The target is a DUF1810 domain-containing protein.

Target sequence: MVSTSDPFDLQRFVDAQDPVYDTVIAELRAGRKRTHWIWFIFPQLRGLGRSPTAQHYGIASREEAVAYLAHDVLGPRLRECTRLVLAIEGRSIGEAFGSPDDLKLRSSMTLFARCADDNADFLAVLDKFYGGEPDPATVSRL

Starting minibinder sequence: GRRLKRQLREKFEELIRVWARFYGLTEREVQETLGFFERWLGINNRRALLRFFERLRRMARQEQAENPGAPAESRRLIRRILEVLEEMIALLRQ

Predicted starting complex, target first:
Amino acid sequence: MVSTSDPFDLQRFVDAQDPVYDTVIAELRAGRKRTHWIWFIFPQLRGLGRSPTAQHYGIASREEAVAYLAHDVLGPRLRECTRLVLAIEGRSIGEAFGSPDDLKLRSSMTLFARCADDNADFLAVLDKFYGGEPDPATVSRL
Amino acid sequence: GRRLKRQLREKFEELIRVWARFYGLTEREVQETLGFFERWLGINNRRALLRFFERLRRMARQEQAENPGAPAESRRLIRRILEVLEEMIALLRQ
């Protein structure tokens, strides 16, 4: 099922995002996540979550994360969503995302900060909302 | 339709319960996963659902193959996970 042009099956993320992306953007602009999209909008390393959804949307490797960032649709979407997180004011990230989605966001920003050439926005999220502290579980697994 | 969605919802609840026993999920994790699936069903994207379950089946088969000496209960649970996944894939292919 995975084609030569999509060796990591990144299409799974596009398929998940396309029907709900406008909703995701609206919630981020309002500064409050209300629906279930954390796993495929802010993916984290596989193994950090054990649920079927966490397993399915887990990023298996640094190489997959790099491919995700380079993807014509997924890369720009991740950066747009990250910029909207950075724009949240007047709320902690726990208030904006809820528990444990705030922790999943930290894991995701850590992953992409470690894998992106231009990682400024991912680091800025960590700085603004997490005291500059990366997710140690992500660091140890990379 | 509405009948397919109900059947899938019922099967997914079974899947997540067996999954929760196998992997040690909390009740909160179970409810979050059910909420995701409910929204996902409402969007009615059959291709995405098939891809989701086919990937989980591959992962569960790999888990089973990599752990031939697992305790009997663990082997029983992973077999049940695979059975429910096959049932859900069959429903989606009709």
């Amino acid at each position: 099922m995975v084609s030569t042009s999509d060796p990591f099956d990144l299409q799974r993320f596009v398929d998940a995002q396309d029907p709900v992306y406008d909703t995701v953007i609206a919630e981020l602009r309002a500064g409050r996540k209300r629906t279930h999209w954390i796993w495929f909008i802010f993916p984290q390393l596989r193994g950090l979550g054990r649920s079927p959804t966490a397993q399915h949307y887990g990023i298996a490797s640094r190489e997959e994360a790099v491919a995700y960032l380079a993807h014509d649709v997924l890369g720009p979407r991740l950066r747009e969503c990250t910029r909207l997180v950075l724009a949240i004011e007047g709320r902690s990230i726990g208030e904006a995302f809820g528990s444990p989605d705030d922790l999943k966001l930290r894991s995701s920003m850590t992953l992409f900060a470690r894998c992106a050439d231009d990682n400024a926005d991912f680091l800025a999220v960590l700085d603004k909302f997490y005291g500059g502290e990366p997710d140690p579980a992500t660091v140890s697994r990379l | 339709g509405r009948r397919l969605k109900r059947q899938l919802r019922e099967k997914f609840e079974e899947l997540i319960r067996v999954w929760a026993r196998f992997y040690g999920l909390t009740e909160r994790e179970v409810q979050e996963t059910l909420g995701f699936f409910e929204r996902w069903l409402g969007i009615n994207n059959r291709r995405a659902l098939l891809r989701f379950f086919e990937r989980l089946r591959r992962m569960a088969r790999q888990e089973q193959a990599e752990n031939p000496g697992a305790p009997a209960e663990s082997r029983r649970l992973i077999r049940r996970i695979l059975e429910v996944l096959e049932e859900m894939i069959a429903l989606l292919r009709q």

All structures and binding outcomes here are computed, not measured.

## Step 1: Phe52→His

With Phe52→His, predicted binding suffers. In the parent sequence, the best design so far, Phe52 extends from binder helix 3 to pack against target Pro52, Thr53, His56 and Tyr57. The variant cannot be placed reliably on the target, which suggests that a smaller, more polar ring fills this site poorly. Phe52 stays.

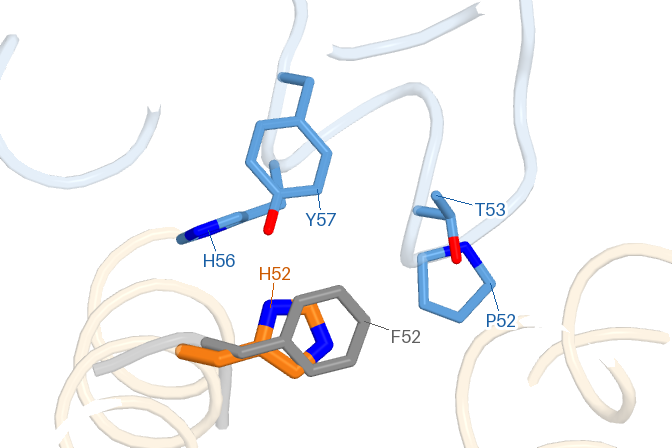
Phe52→His, with the old side chain in gray, the new one in orange, and target Pro52, Thr53, His56 and Tyr57 in blue. Throughout, dashed lines are the polar contacts of just the one model drawn; a bond that most other predictions lack is treated as absent in the text.

## Step 2: Ala48→Thr

The Ala48→Thr variant is predicted to bind about as well as the parent sequence. Either side chain at this helix 3 position only grazes target Asp15, and a new contact between binder Met59 and target Arg46 brings no evident benefit. The mutation is not kept.

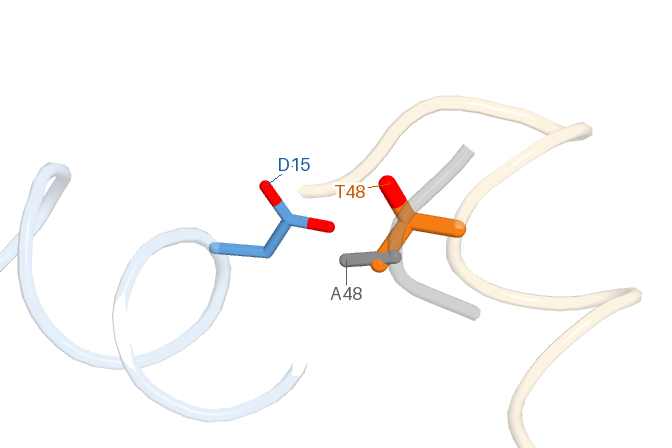
Ala48→Thr beside target Asp15.

## Step 3: Phe36→Ile and Leu56→Lys

Phe36→Ile with Leu56→Lys gives looser modelled binding than the parent sequence. Binder Phe36, on helix 2, lies against target Trp39, Phe40, Thr53 and Tyr57, while Leu56, on helix 3, covers target Pro52. No dependable bound arrangement emerges for the variant. Removing a ring from an aromatic patch or putting a charge against proline could each be responsible, and both mutations are dropped.

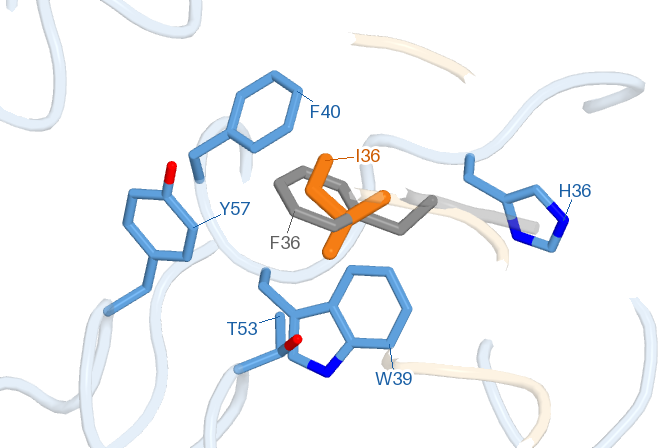
Phe36→Ile among target His36, Trp39, Phe40, Thr53 and Tyr57.

## Step 4: Phe52→Tyr

Once Phe52→Tyr is made, binding is expected to increase greatly. The ring still packs on target Pro52, Thr53 and His56, though no longer on Tyr57, and the new hydroxyl hydrogen-bonds to both the backbone and the side chain of target Thr53. The gain probably comes from satisfying these polar groups while keeping a full aromatic ring in place. This variant becomes the parent sequence.

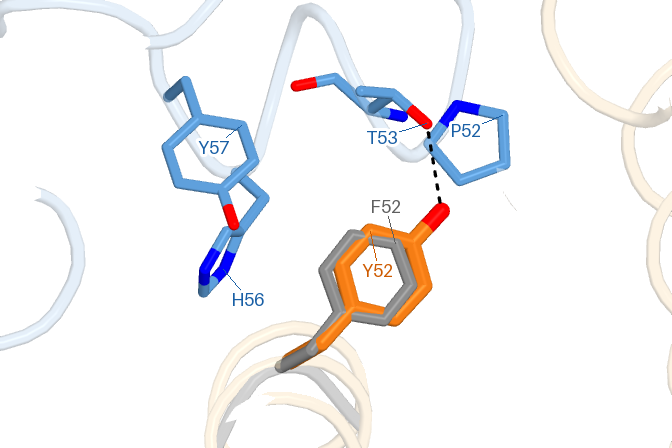
Phe52→Tyr with target Pro52, Thr53, His56 and Tyr57.

## Step 5: Thr33→Arg

With Thr33→Arg, predicted binding suffers badly. The compact threonine on binder helix 2 rests on target Pro52, whereas the arginine variant finds no convincing fit. A long, charged side chain probably lacks room where the two proteins approach so closely. Thr33 is retained.

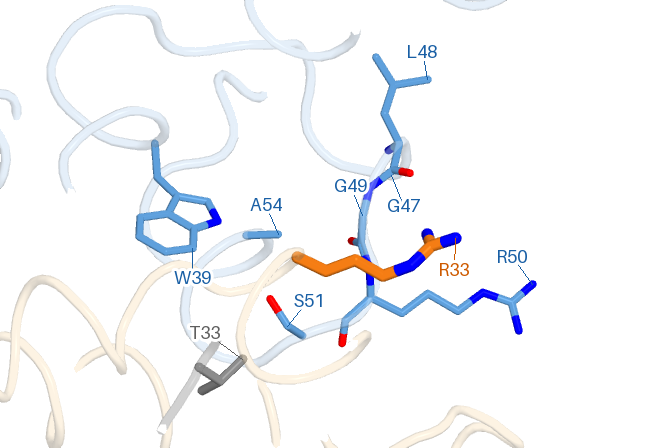
Thr33→Arg laid onto the earlier design's pose, near target Trp39, Gly47, Leu48, Gly49, Arg50, Ser51 and Ala54.

## Step 6: Arg47→Asn and Arg55→Gln

The variant carrying Arg47→Asn and Arg55→Gln is a weaker predicted binder than the parent sequence. On binder helix 3, Arg47 forms a salt bridge with target Asp15, and Arg55 forms one with target Asp9 while also contacting Arg12 and His56. Asn47 has no lasting partner, and Gln55 holds only target His56. Losing the charge pairs seems to outweigh any relief of repulsion from target Arg12, although the cost cannot be divided between the mutations. Both arginines stay.

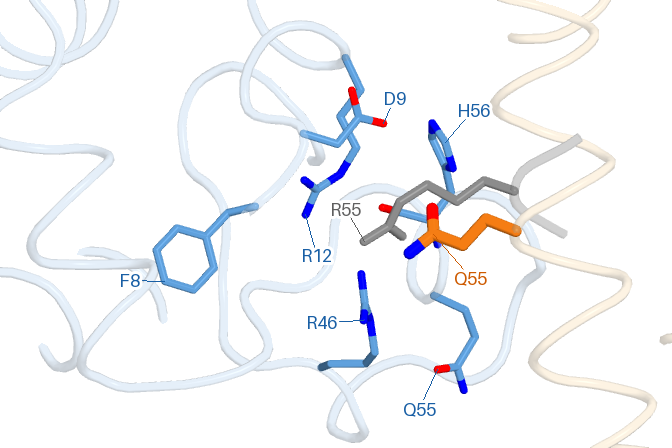
Arg55→Gln with target Phe8, Asp9, Arg12, Arg46, Gln55 and His56.

## Step 7: Gly35→Thr and Arg51→Gln

Gly35→Thr with Arg51→Gln is computed to loosen binding. Thr35, on binder helix 2, packs on target His36, which glycine hardly reaches. On helix 3, however, Arg51 bridges target Asp9 and Asp15 and lies along Gln11 and Arg12, while Gln51 merely brushes target Asp15 and His56. The missing salt bridges are the likelier cause, though neither mutation is tested alone. Neither is carried forward.

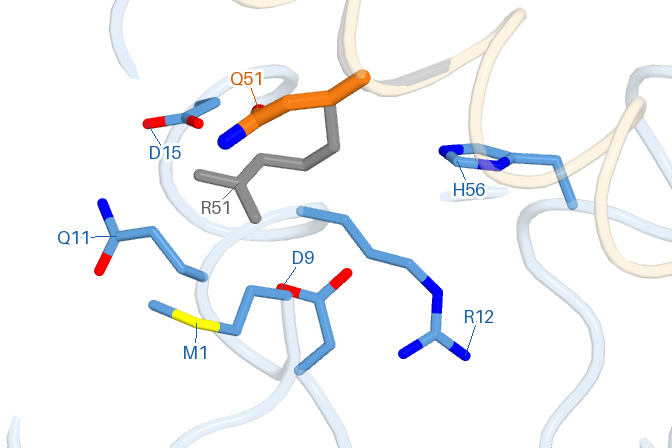
Arg51→Gln with target Met1, Asp9, Gln11, Arg12, Asp15 and His56.

## Step 8: Tyr23→Glu

After Tyr23→Glu, binding is expected to stay roughly level with the parent sequence. This helix 1 residue hydrogen-bonds to target Arg50 through its own backbone, which may explain why so different a side chain is tolerated. Glu23 adds a hydrogen bond to target Gln55, and binder Trp40 picks up target Phe40, without a clear net gain. Tyr23 remains.

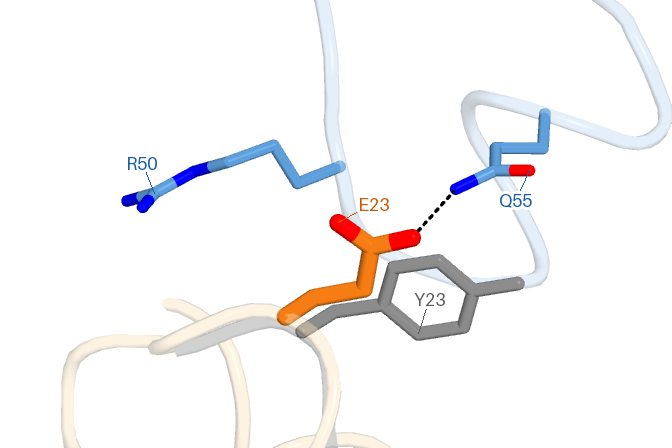
Tyr23→Glu near target Arg50 and Gln55.

## Step 9: Ile43→Thr and Tyr52→Glu

With Ile43→Thr and Tyr52→Glu together, predicted binding suffers severely. In the parent sequence, Ile43 on helix 2 packs on target Pro19, and Tyr52 engages target Pro52, Thr53 and His56. The variant yields no trustworthy complex. Exchanging the ring for a carboxylate plausibly does much of the damage, given how sensitive binder position 52 is, but a smaller, polar residue at 43 may contribute. Both mutations are discarded.

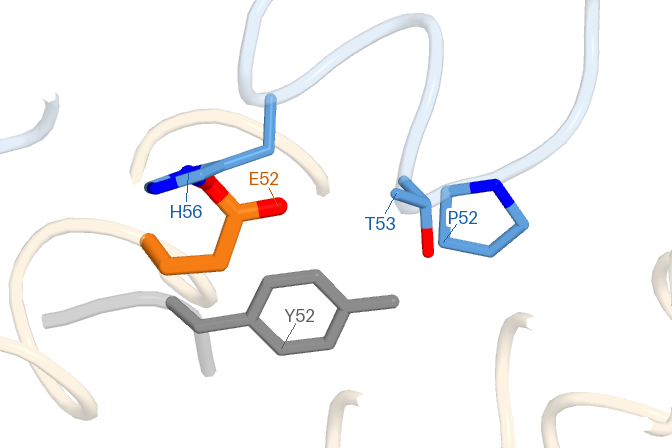
Tyr52→Glu with target Pro52, Thr53 and His56.

## Step 10: Tyr23→Met and Phe36→Leu

The variant with Tyr23→Met and Phe36→Leu is modelled as a weaker binder than the parent sequence. Met23 packs on target Arg50 in place of the backbone hydrogen bond, and Leu36 keeps target Trp39 and Thr53 but misses Phe40 and Tyr57. Binder Arg39 gains a hydrogen bond to the backbone of target His36, while binder Glu32 and Trp40 lose target Lys104 and Ala16, respectively. Thinner coverage of the aromatic patch is one reasonable explanation among these changes. The pair is dropped.

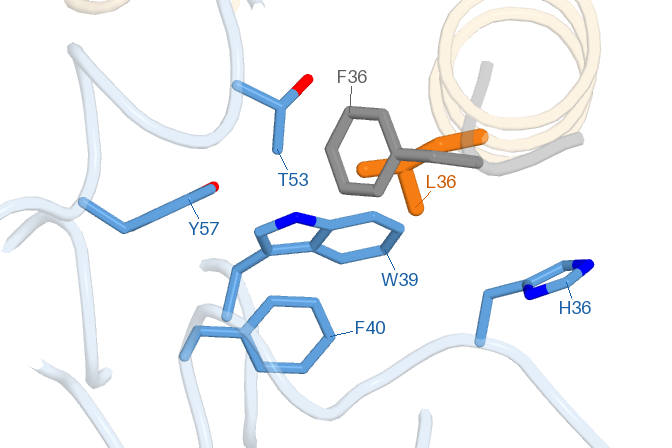
Phe36→Leu among target His36, Trp39, Phe40, Thr53 and Tyr57.

## Step 11: Leu15→Phe and Leu82→Ile

Leu15→Phe with Leu82→Ile gives tighter predicted binding than the parent sequence. Leu15, on binder helix 1, makes no persistent target contact, but Phe15 reaches target Pro52, and binder Trp40 gains packing on target Phe40. Position 82, on helix 4, has no stable target partner before or after. Aromatic rings pack well against proline, so Phe15 is the more plausible contributor, although it is not isolated. Both mutations enter the parent sequence.

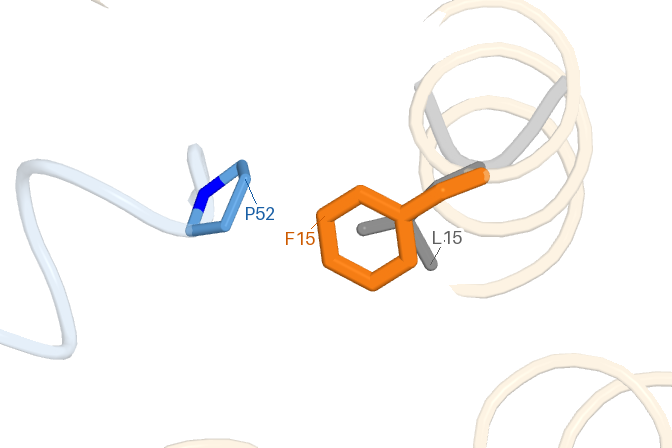
Leu15→Phe beside target Pro52.

## Step 12: Trp19→Leu

Once Trp19→Leu is introduced, binding is expected to decrease sharply. Trp19, on binder helix 1, hydrogen-bonds to the backbone of target Arg50 and spreads over target Ser51, Pro52 and Gln55. Leucine has neither the indole NH nor the broad flat face, which may be why the variant's position on the target is left uncertain. Trp19 stays.

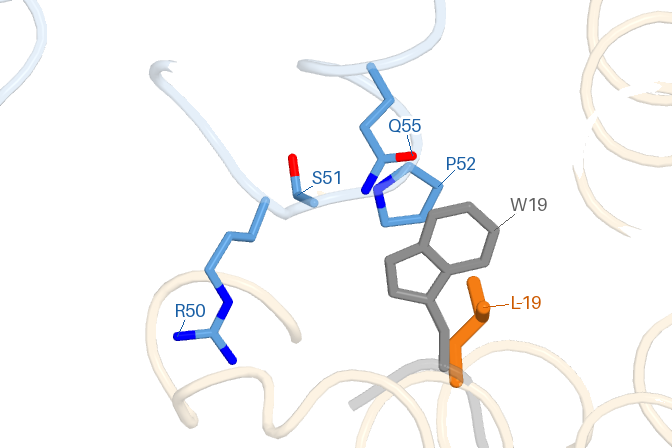
Trp19→Leu with target Arg50, Ser51, Pro52 and Gln55.

## Step 13: Ala48→Arg

With Ala48→Arg, predicted binding suffers heavily. Binder Ala48 now packs on target Asp15, and arginine keeps that contact while adding a hydrogen bond to its backbone. Meanwhile, binder Asn45 loses its hydrogen bond to the same backbone, binder Arg47 loses its salt bridge to Asp15, and binder Trp40 leaves target Phe40. Since threonine is tolerated here, the much longer arginine probably displaces its neighbours. Ala48 is retained.

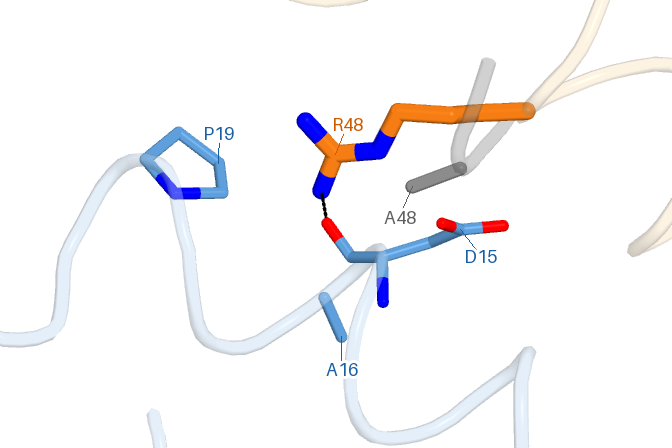
Ala48→Arg near target Asp15, Ala16 and Pro19.

## Step 14: Phe36→Gln

The Phe36→Gln variant is a weaker predicted binder than the parent sequence. Phe36 here packs on target Trp39, Thr53 and Tyr57, of which glutamine keeps only Trp39. Binder Trp40 also loses target Ala16 and Phe40. A polar amide appears to be a poor substitute for a ring on this largely aromatic surface, and the mutation is not kept.

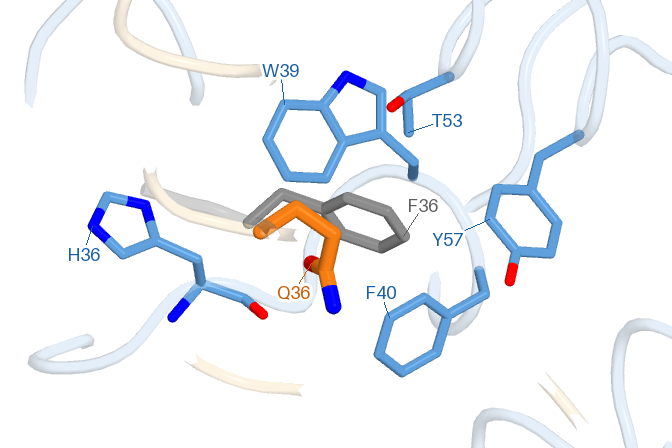
Phe36→Gln with target His36, Trp39, Phe40, Thr53 and Tyr57.

## Step 15: Phe36→Asn

Phe36→Asn gives far looser modelled binding than the parent sequence. Like glutamine, asparagine retains only target Trp39, and binder Trp40 again loses target Ala16 and Phe40. The contacts do not explain the larger penalty, though the shorter side chain may leave more space unfilled. Phe36 stays.

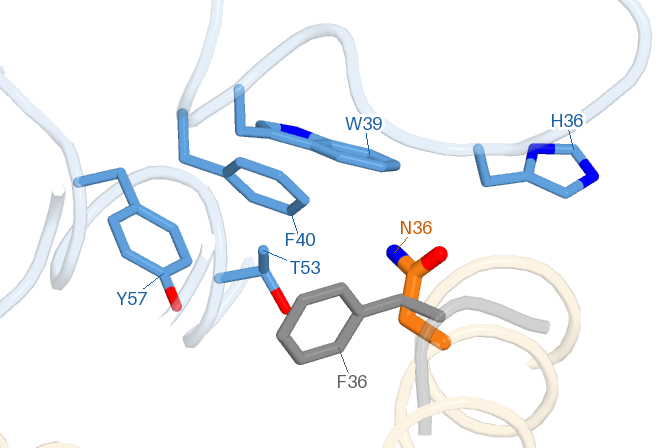
Phe36→Asn with target His36, Trp39, Phe40, Thr53 and Tyr57.

## Step 16: Thr33→Asp and Arg39→Gln

After Thr33→Asp and Arg39→Gln, both on helix 2, binding is expected to decrease. Asp33 leaves target Pro52 to pack on Trp39 and Ser51, with hydrogen bonds to target Ser51 and Thr53. Gln39 exchanges packing on target Thr35 for packing on His36 and a hydrogen bond to its backbone.

The surroundings shift too. Binder Val30 and Leu56 gain target Pro52 and His56, respectively, while binder Ile16, Leu25 and Glu32 lose target Pro52, Ser51 and Lys104. A charge at binder position 33 may unsettle the fit around the proline despite the added hydrogen bonds. The pair is not carried forward.

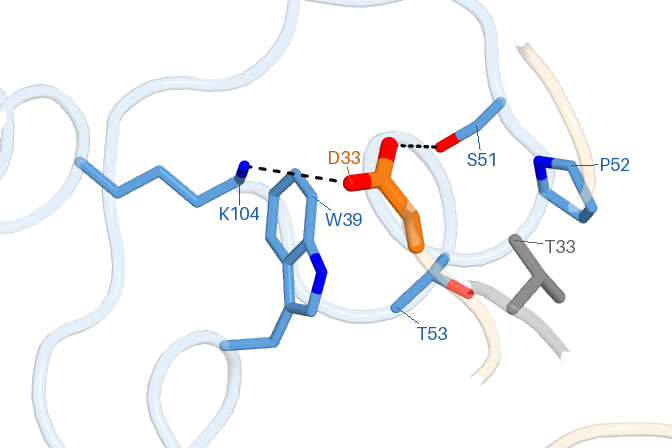
Thr33→Asp with target Trp39, Ser51, Pro52, Thr53 and Lys104.

## Step 17: Arg28→Gln and Arg39→Gln

With Arg28→Gln and Arg39→Gln, predicted binding improves. On binder helix 2, Gln28 preserves the hydrogen bond to the backbone of target Ser99, while Gln39 again moves from target Thr35 to pack on His36 and bond to its backbone. Neither arginine forms a salt bridge with the target, so neutral amides may suit these loops at little cost. Neither mutation can be credited alone, but the result points toward Asp33 as the liability in step 16. Both join the parent sequence.

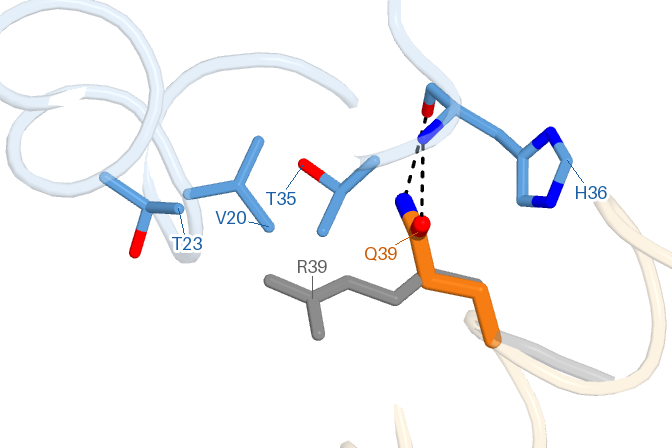
Arg39→Gln near target Val20, Thr23, Thr35 and His36.

## Step 18: Trp40→Gln

The Trp40→Gln variant is predicted to be a stronger binder than the parent sequence. Trp40, on binder helix 2, packs on target Ala16, Phe40 and Tyr57, whereas glutamine only skims Phe40. Binder Glu32 gains packing on target Trp39. These contacts do not readily explain the improvement, although removing a bulky ring might let the helix settle more comfortably. The mutation is kept.

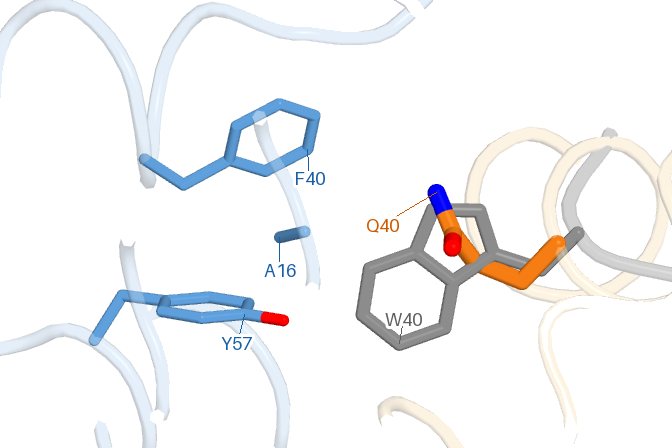
Trp40→Gln with target Ala16, Phe40 and Tyr57.

## What the predictions favor

The step 18 variant is the best overall, with a confidently modelled interface and far better predicted binding than the start. It carries Leu15→Phe, Arg28→Gln, Arg39→Gln, Trp40→Gln, Phe52→Tyr and Leu82→Ile.

Final minibinder sequence: GRRLKRQLREKFEEFIRVWARFYGLTEQEVQETLGFFEQQLGINNRRALLRYFERLRRMARQEQAENPGAPAESRRLIRRIIEVLEEMIALLRQ

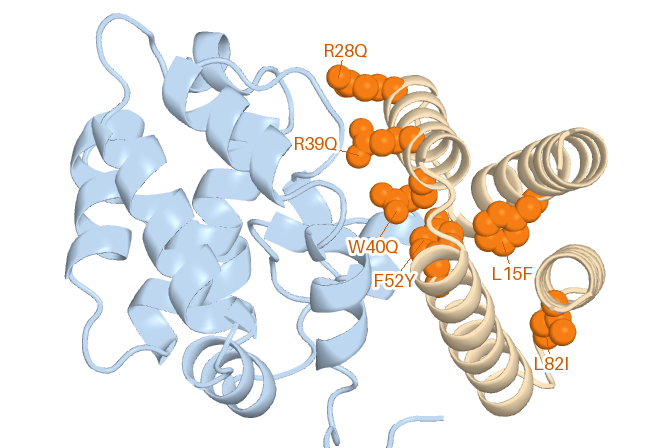
The whole final complex, with the target in pale blue, the binder in pale orange and the side chains that differ from the start as orange spheres.

The predictions favor a close, mostly nonpolar enclosure of target Pro52, formed by binder Phe15, Ile16, Trp19, Thr33, Tyr52 and Leu56. The clearest preferences are for rings that both pack and hydrogen-bond: Tyr52 toward target Thr53, and Trp19 toward the backbone of target Arg50. Binder position 36 does best as phenylalanine, facing target Trp39, Phe40 and Tyr57.

Beyond this core, they favor arginines on helix 3 near target Asp9 and Asp15, where binder Arg51 and Arg55 supply the salt bridges in the final design. Glutamines are preferred at binder positions 28 and 39, judged as a pair, and glutamine is preferred over tryptophan at 40. Binder position 48 should stay small, while 23 accepts either tyrosine or glutamate.

The computed outcomes argue against arginine at binder position 33 or 48, amides at 36, histidine at 52 and leucine at 19. Paired mutations also cast doubt on aspartate at 33, aliphatic residues at 36, charges at 52 or 56, and removing the helix 3 arginines at 47, 51 and 55. A new hydrogen bond is a poor guide by itself, especially when neighbouring residues lose their contacts as it forms.